Client: Which surface of the target, a thioesterase from Rhodobacterales, does this 64-residue minibinder cover?

Target sequence: MDIAYHTPLSAQQQASLGISPATPLAVADRVHHDDLDTLNHVNNTRYFVWFERLRIRHMRMYGIGKLNDPASPRIVIRSGEVRFIEEIRAGTDYVVTTACSALRTTSMTLDQAIWAEGRQRATFRCVMVLLTQDGSERLPIPQDIRAKLIADGAVES

Starting binder: MERIRTPPFRLVAYREGDEAYMRFELSEEAWRNSRELGLEGSAGFLAYLFSLFFRRSRFRRFFS

Backbone model:
Amino acid sequence: MDIAYHTPLSAQQQASLGISPATPLAVADRVHHDDLDTLNHVNNTRYFVWFERLRIRHMRMYGIGKLNDPASPRIVIRSGEVRFIEEIRAGTDYVVTTACSALRTTSMTLDQAIWAEGRQRATFRCVMVLLTQDGSERLPIPQDIRAKLIADGAVES
Amino acid sequence: MERIRTPPFRLVAYREGDEAYMRFELSEEAWRNSRELGLEGSAGFLAYLFSLFFRRSRFRRFFS
């Protein structure tokens, strides 16, 4: 099955690449020359860039964090856990996945992974908090957005 | 009694076999004011946190 870069992968496409369970957002790309260190492996700073890009895309998919909208919440990472499991070599296709796994009133937990050759190469779990734009108050996740996240597998706590 | 300044985050980092782990938590003041404090949860900040602990392993070049 041909996999397009930069566009969301279906659950079937994810499964064909060994990604299980399927996530609501998975995007393929390939290692480029400027991603590499002097030993021809991906620099770990690139993993954080890849995770961040997909978090932004994930938020926009649910209508969170509209740019330049004063009614939009400010969204910040309060905590996280990263694992670097296996290096990625030059010329390797990879997929970044993102899912919201847990919800609280004003926060969500995102689970992200980088996959290549059917194996996880890195994972990032983070807790994000919604705030007023000036940071003074926590904001509840809007109910329509909460319902979409639950429909896509998030668990309330 | 001395006042002790604490960092705006707590960080635990370690290796287990060939894998590397980092867990972090920002203080409430830090994550409420992360942009103004230059601690925004961006890729650069996360990479900086990781580099503090992993410069001397087979993963060293990922972080230098």
């Amino acid at each position: 099955m041909d996999i397009a870069y930069h566009t969301p992968l279906s659950a079937q496409q994810q499964a064909s690449l060994g990604i299980s369970p399927a996530t609501p957002l998975a995007v393929a790309d390939r290692v480029h020359h400027d991603d590499l260190d002097t030993l021809n492996h991906v620099n770990n700073t690139r993993y954080f860039v890849w995770f961040e890009r997909l978090r932004i895309r994930h938020m926009r998919m649910y209508g969170i964090g509209k740019l330049n909208d004063p009614a939009s919440p400010r969204i910040v990472i309060r905590s996280g856990e990263v694992r670097f499991i296996e290096e990625i070599r030059a010329g390797t296709d990879y997929v970044v996945t993102t899912a919201c796994s847990a919800l609280r009133t004003t926060s969500m937990t995102l689970d992200q992974a980088i996959w290549a050759e059917g194996r996880q190469r890195a994972t990032f779990r983070c807790v994000m908090v919604l705030l007023t734009q000036d940071g003074s108050e926590r904001l509840p996740i809007p109910q329509d957005i909460r319902a979409k996240l639950i429909a896509d597998g998030a668990v309330e706590s | 009694m001395e006042r002790i300044r604490t960092p705006p985050f707590r960080l635990v980092a370690y290796r287990e076999g060939d894998e590397a782990y980092m867990r972090f938590e920002l203080s409430e003041e830090a994550w409420r004011n992360s942009r103004e404090l230059g601690l925004e949860g961006s890729a650069g900040f996360l990479a900086y946190l990781f580099s503090l602990f992993f410069r001397r392993s087979r993963f060293r070049r990922f972080f230098s």

Consultant: It covers an exposed strand edge and the neighbouring helix. The binder's second strand pairs with the target's backbone from Arg78 to Phe84, its second helix lies against target Phe48, and its first helix reaches target Val129, Leu131 and Arg138. All structures and binding outcomes here are computed predictions, not measurements.

Client: What happens with tyrosine in place of Trp31 in the binder's first helix and alanine in place of Phe50 in its second?

Consultant: This candidate is predicted to bind more tightly and becomes the running best. Tyr31 keeps tryptophan's contacts with target Val76, Arg78, Val129 and Leu131, and hydrogen-bonds to Arg138. Ala50 still touches target Phe48 but gives up Asn44 and Phe84. Elsewhere, binder Ser42 gains hydrogen bonds to target Glu52 and Arg55, while binder Glu36 loses its salt bridge to target Arg74. Neither replacement can be credited separately.

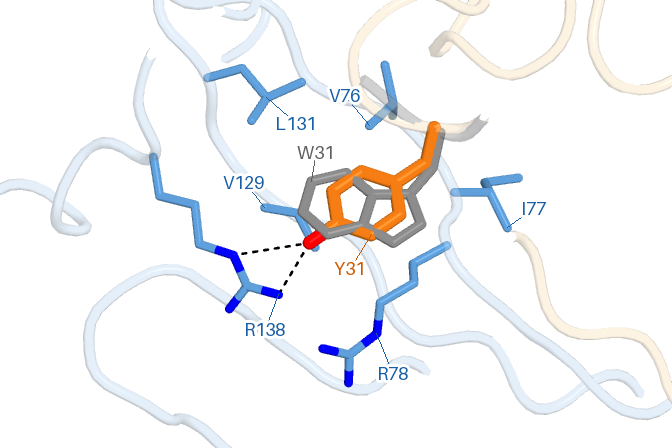
Tyrosine (orange) in place of Trp31 (gray), with target residues including Val76, Leu131 and Arg138 in blue. These views use one predicted model apiece and draw its polar contacts as dashes; a bond that most other predictions lack is treated as absent in the text.

Client: And tyrosine in place of Ala43, in the second helix?

Consultant: The modelled interaction gets weaker. Alanine sits against target Phe48, Val49 and Glu52. Tyrosine loses Val49, the binder shifts, and its Ser42 loses the hydrogen bonds to target Glu52 and Arg55. The site probably lacks room for a ring.

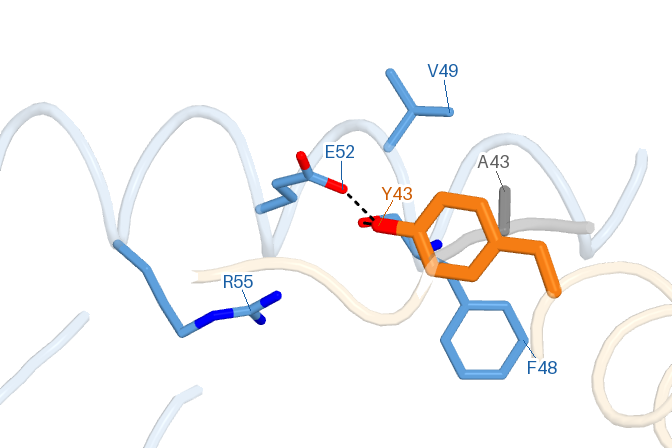
Tyrosine in place of Ala43 near target Phe48, Val49 and Glu52, with the old binder laid onto the new pose.

Client: What about aspartate in place of Met22 with tyrosine in place of Ser42?

Consultant: That is expected to be a weaker binder. On the pairing strand, Asp22 keeps the backbone bond to target Val82 but loses methionine's contact with Phe48. In the second helix, Tyr42 drops serine's bonds to target Glu52 and Arg55, and the binder shifts. Either a charge in a hydrophobic spot or the missing bonds could be responsible.

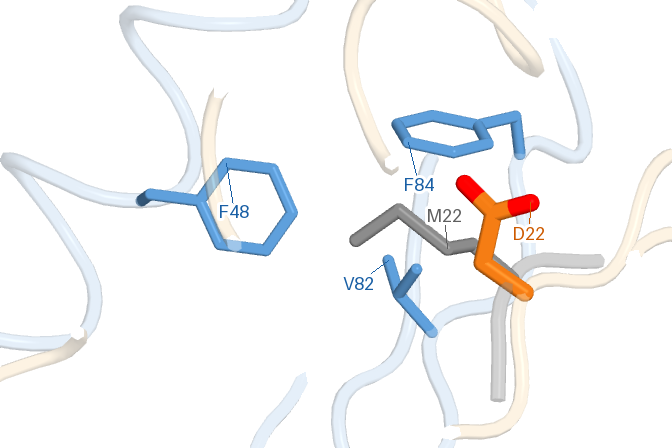
Aspartate in place of Met22, beside target Phe48, Val82 and Phe84.

Client: How do valine in place of Leu37 and phenylalanine in place of Leu39 fare?

Consultant: Predicted binding is about the same, so neither is kept. Both lie in the loop between the binder's helices. Val37 retains the backbone bond to target Ile77 and adds contact with Val76. Phe39 keeps leucine's contacts and also reaches target Ile56, but binder Ser42 loses a hydrogen bond to target Glu52. Gains and losses may cancel.

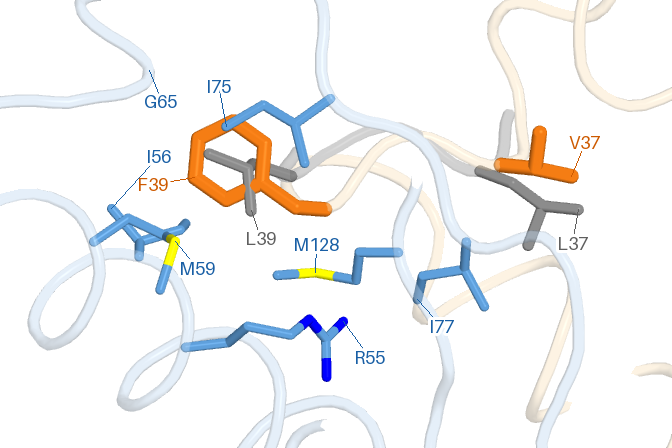
Valine in place of Leu37 and phenylalanine in place of Leu39, near target Ile56, Met59, Ile75 and Ile77.

Client: And arginine in place of Glu40, in that same loop?

Consultant: The modelled interaction hardly changes, and the running best stands. Either side chain touches target Leu67, suggesting that charge matters little here. New contacts from the binder's tail to target Asn44 and Phe84 bring no evident benefit.

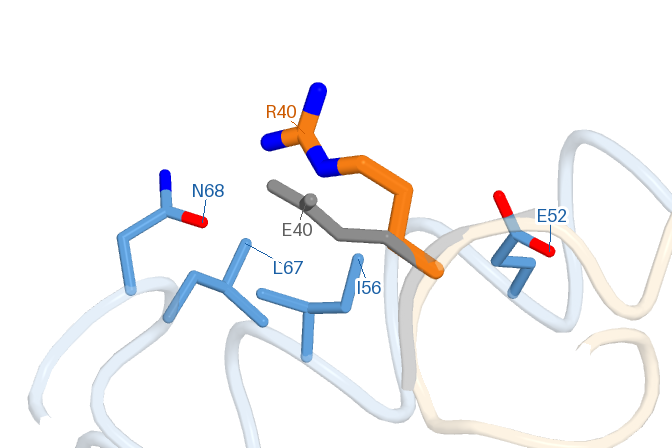
Arginine in place of Glu40, near target Glu52, Ile56 and Leu67.

Client: What does valine in place of Arg35 do?

Consultant: It is expected to make little difference and is left out. This loop arginine lies near target Arg74, which valine only grazes. Removing a like charge might seem useful, but the repulsion is probably mild.

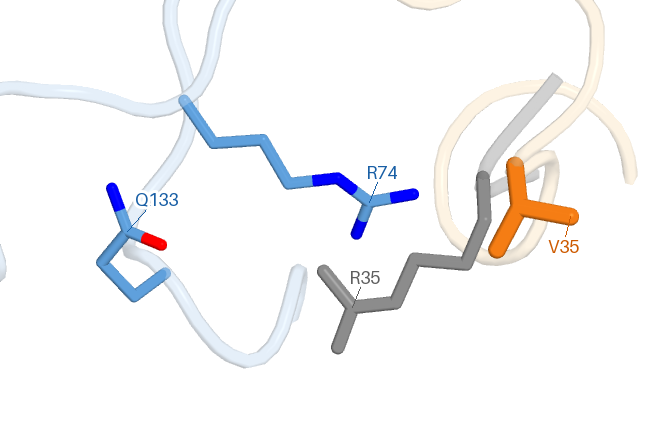
Valine in place of Arg35, beside target Arg74 and Gln133.

Client: How about lysine in place of Gly41 with histidine in place of the binder's Arg55?

Consultant: Predicted binding stays level, and neither is adopted. Loop position 41 bonds to target Glu52 through its backbone, which lysine can also do. Binder position 55 has no lasting contact with the target before or after.

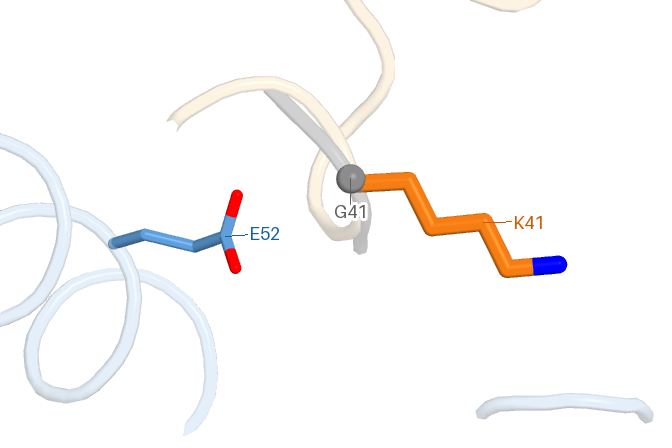
Lysine in place of Gly41, next to target Glu52.

Client: And glutamine in place of Phe24, on the pairing strand?

Consultant: This candidate is predicted to bind far more weakly. Phenylalanine rests against target Ile77, Ser79, Gly80 and Phe124 while its backbone bonds to Gly80. With glutamine, the binder cannot be placed reliably, so its new contacts are unknown. The ring plausibly anchors the strand in a way a polar side chain cannot.

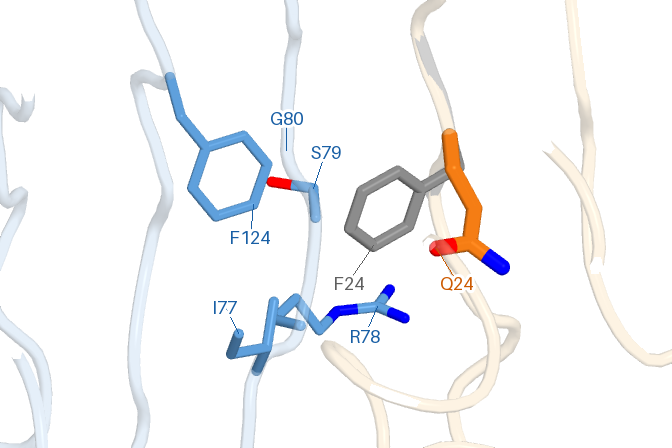
Glutamine in place of Phe24, with target Ile77, Gly80 and Phe124.

Client: What of glutamate in place of Arg32 with leucine in place of the binder's Arg55?

Consultant: The pair is expected to hurt. From the first helix, Arg32 hydrogen-bonds to the backbone of target Gly135 and Ser136; glutamate loses both, keeping only the backbone bond to Arg74. Binder position 55 still makes no stable contact, so position 32 is the likelier cause, though it isn't changed alone.

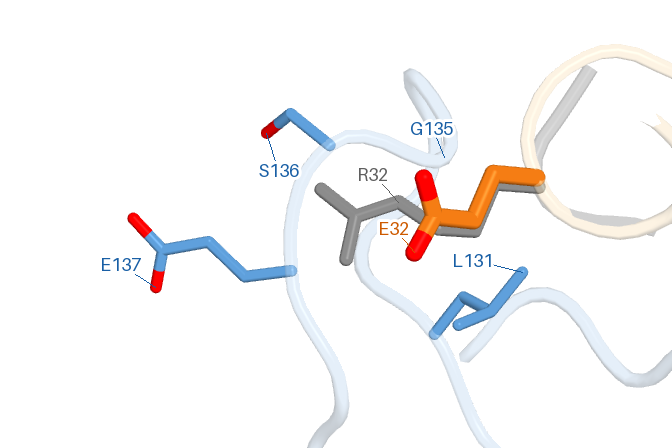
Glutamate in place of Arg32, near target Gly135, Ser136 and Glu137.

Client: What about valine in place of Leu37 with arginine in place of Glu40?

Consultant: The modelled interaction gets stronger, and both enter the running best. Val37 adds contact with target Val76 while keeping the backbone bond to Ile77; a beta-branched residue may suit such strand-like pairing. Where Glu40 rests on target Leu67, Arg40 only brushes it, Glu52 and Ile56. Each replacement appears earlier in a candidate with no net gain, so the benefit may depend on context.

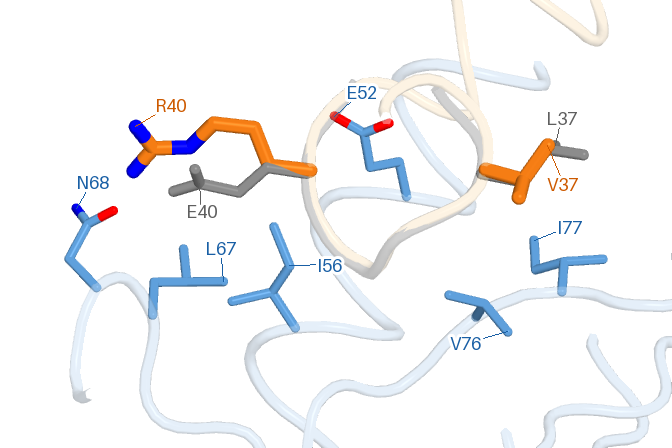
Valine in place of Leu37 and arginine in place of Glu40, with target Glu52, Leu67, Val76 and Ile77.

Client: And leucine in place of Ala20, on the pairing strand?

Consultant: It is predicted to bind about as tightly, so alanine stays. Both residues touch target Phe84 and bond to its backbone; the larger side chain finds no new partner.

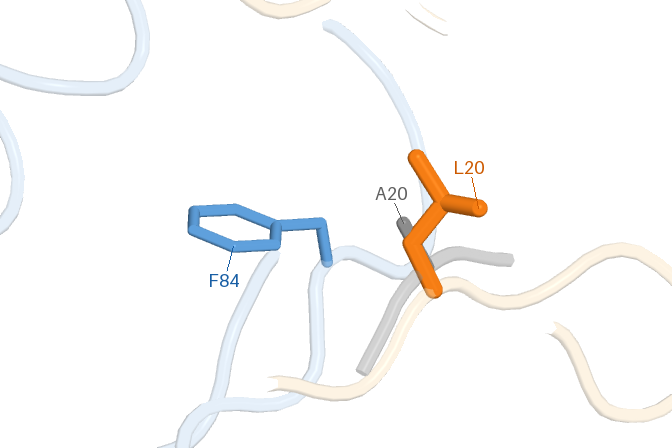
Leucine in place of Ala20, beside target Phe84.

Client: What does alanine in place of Phe54 do, after the second helix?

Consultant: It is expected to help, and is carried forward. Phenylalanine's contact with target Phe84 disappears, but binder Phe62 now meets that ring, and binder Tyr21 reaches target Glu81. Removing bulk may let the tail settle better, although the contacts don't establish that.

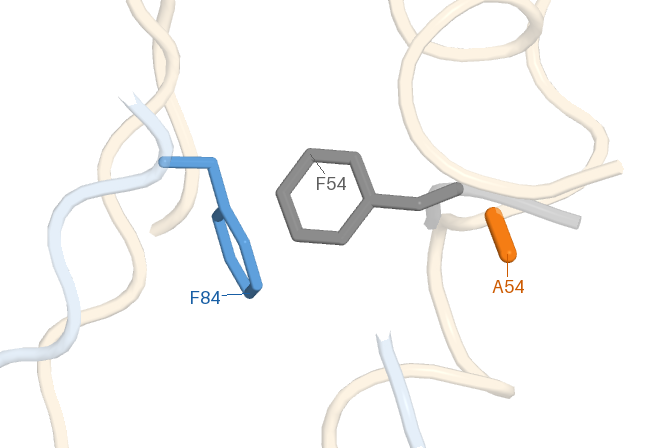
Alanine in place of Phe54, with target Phe84.

Client: How about phenylalanine in place of both Tyr21 and Leu39?

Consultant: This candidate is predicted to bind more weakly. On the strand, Phe21 keeps target Arg83 but loses Glu81. Phe39 gains target Ile56 and Gly65 but loses Met128, and binder Ser42 loses a hydrogen bond to target Glu52. This pair alone cannot separate the causes.

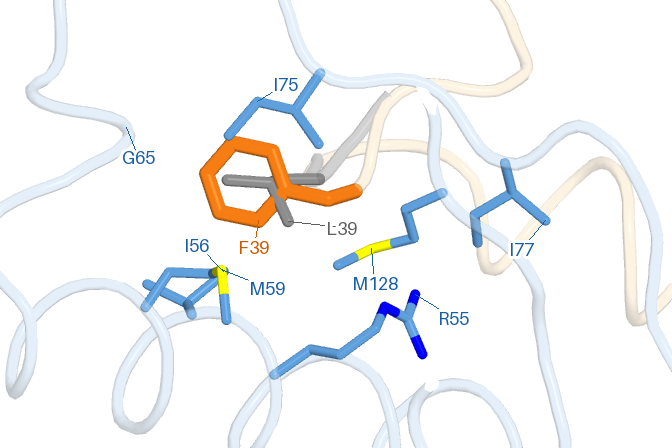
Phenylalanine in place of Leu39, among target Ile56, Met59, Ile75 and Met128.

Client: And phenylalanine in place of Leu39 by itself?

Consultant: The modelled interaction gets weaker here too. The same contacts change around position 39, including the loss of target Met128 and the bond from binder Ser42. The ring touches more residues but probably fits less well than leucine. Its earlier pairing with Val37 may have masked that cost.

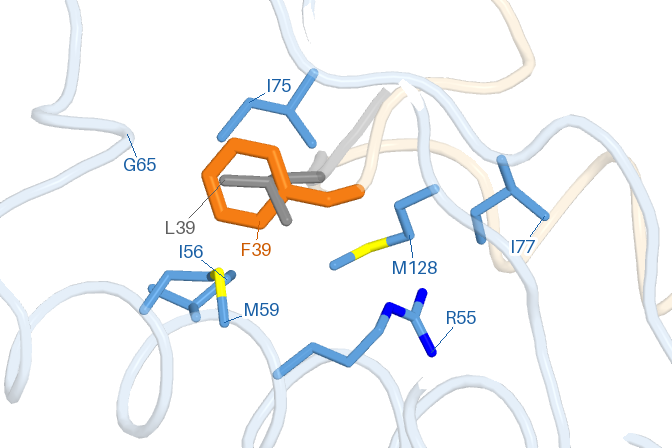
Phenylalanine in place of Leu39, near target Arg55, Gly65 and Met128.

Client: What about arginine in place of Phe24 with glutamine in place of Ala43?

Consultant: That is expected to be a much weaker binder. It removes both the ring against target Phe124 and the small side chain against Phe48 and Val49. No trustworthy arrangement of the complex emerges, so new contacts cannot apportion the damage.

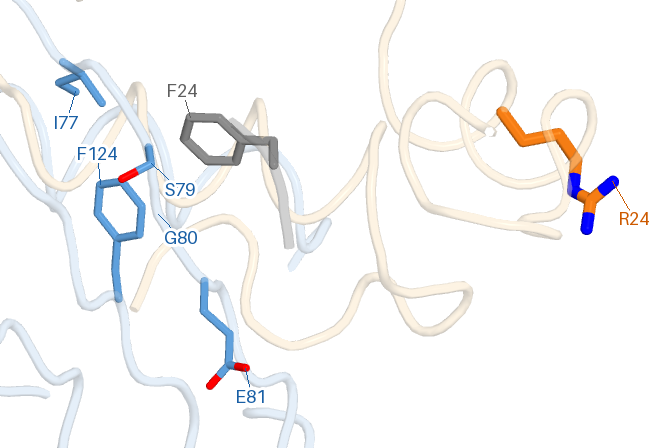
Arginine in place of Phe24, laid onto the earlier design's pose near target Ile77, Gly80 and Phe124.

Client: And leucine in place of Val12, in the first strand?

Consultant: Predicted binding is essentially unchanged, and valine stays. Neither residue makes sustained contact with the target.

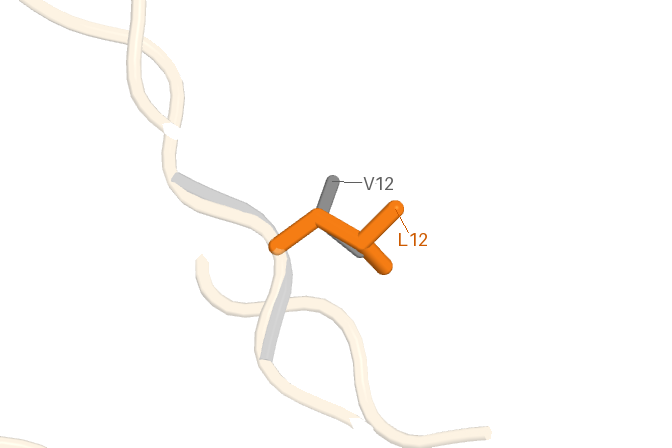
Leucine in place of Val12, with no target residue close enough to draw.

Client: What does arginine in place of Phe24 do alone?

Consultant: It is expected to hurt greatly. The ring's contacts are given up, and again the binder has no reliable placement, even with Ala43 intact. As with glutamine, this suggests that the patch around target Ile77 and Phe124 needs a hydrophobic partner.

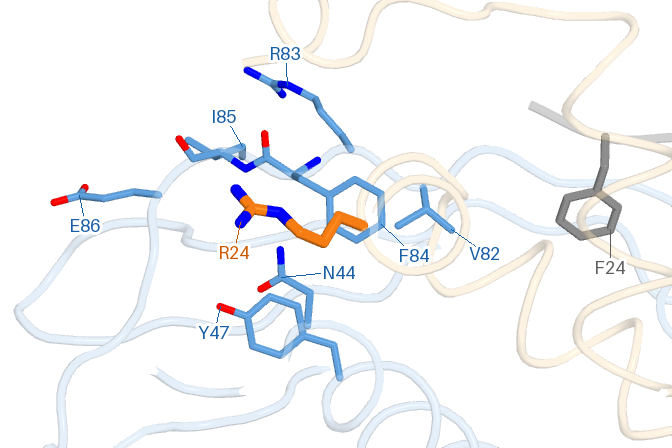
Arginine in place of Phe24, laid onto the earlier design's pose, with target Asn44, Tyr47, Val82 and Phe84.

Client: Which design comes out best overall?

Consultant: The one with tyrosine in place of Trp31, valine in place of Leu37, arginine in place of Glu40, and alanine in place of both Phe50 and Phe54. It is predicted to bind far more tightly than the start, with a confidently modelled interface.

Final binder: MERIRTPPFRLVAYREGDEAYMRFELSEEAYRNSREVGLRGSAGFLAYLASLFARRSRFRRFFS

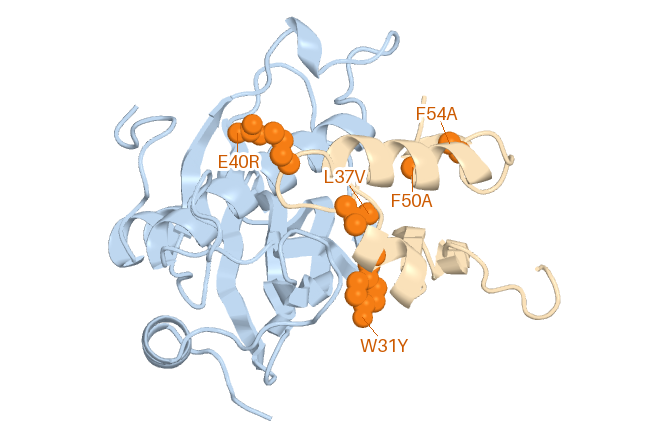
The whole final complex, with the target pale blue, the binder pale orange and side chains that differ from the start as orange spheres.

Client: So what does this target want from a binder?

Consultant: The predictions favor a strand paired along target Arg78 to Phe84, with a hydrophobic ring at binder position 24 and probably a nonpolar residue at 22 to cover target Phe48. They favor a loop bonded to the backbone of target Ile75 and Ile77, with leucine at binder position 39, and a small residue at 43 against the target's helix.

The best design also has hydrogen bonds from binder Ser42 to target Glu52 and Arg55, and from binder Arg32 to the target loop at Gly135 and Ser136. Alanine is favored over phenylalanine at binder position 54, while Tyr31 with Ala50, and Val37 with Arg40, are supported only as pairs.

On the binder, the predictions argue against polar or charged residues at 24 and aromatic bulk at 39 or 43, and, less certainly, against acidic residues at 22 or 32 and tyrosine at 42.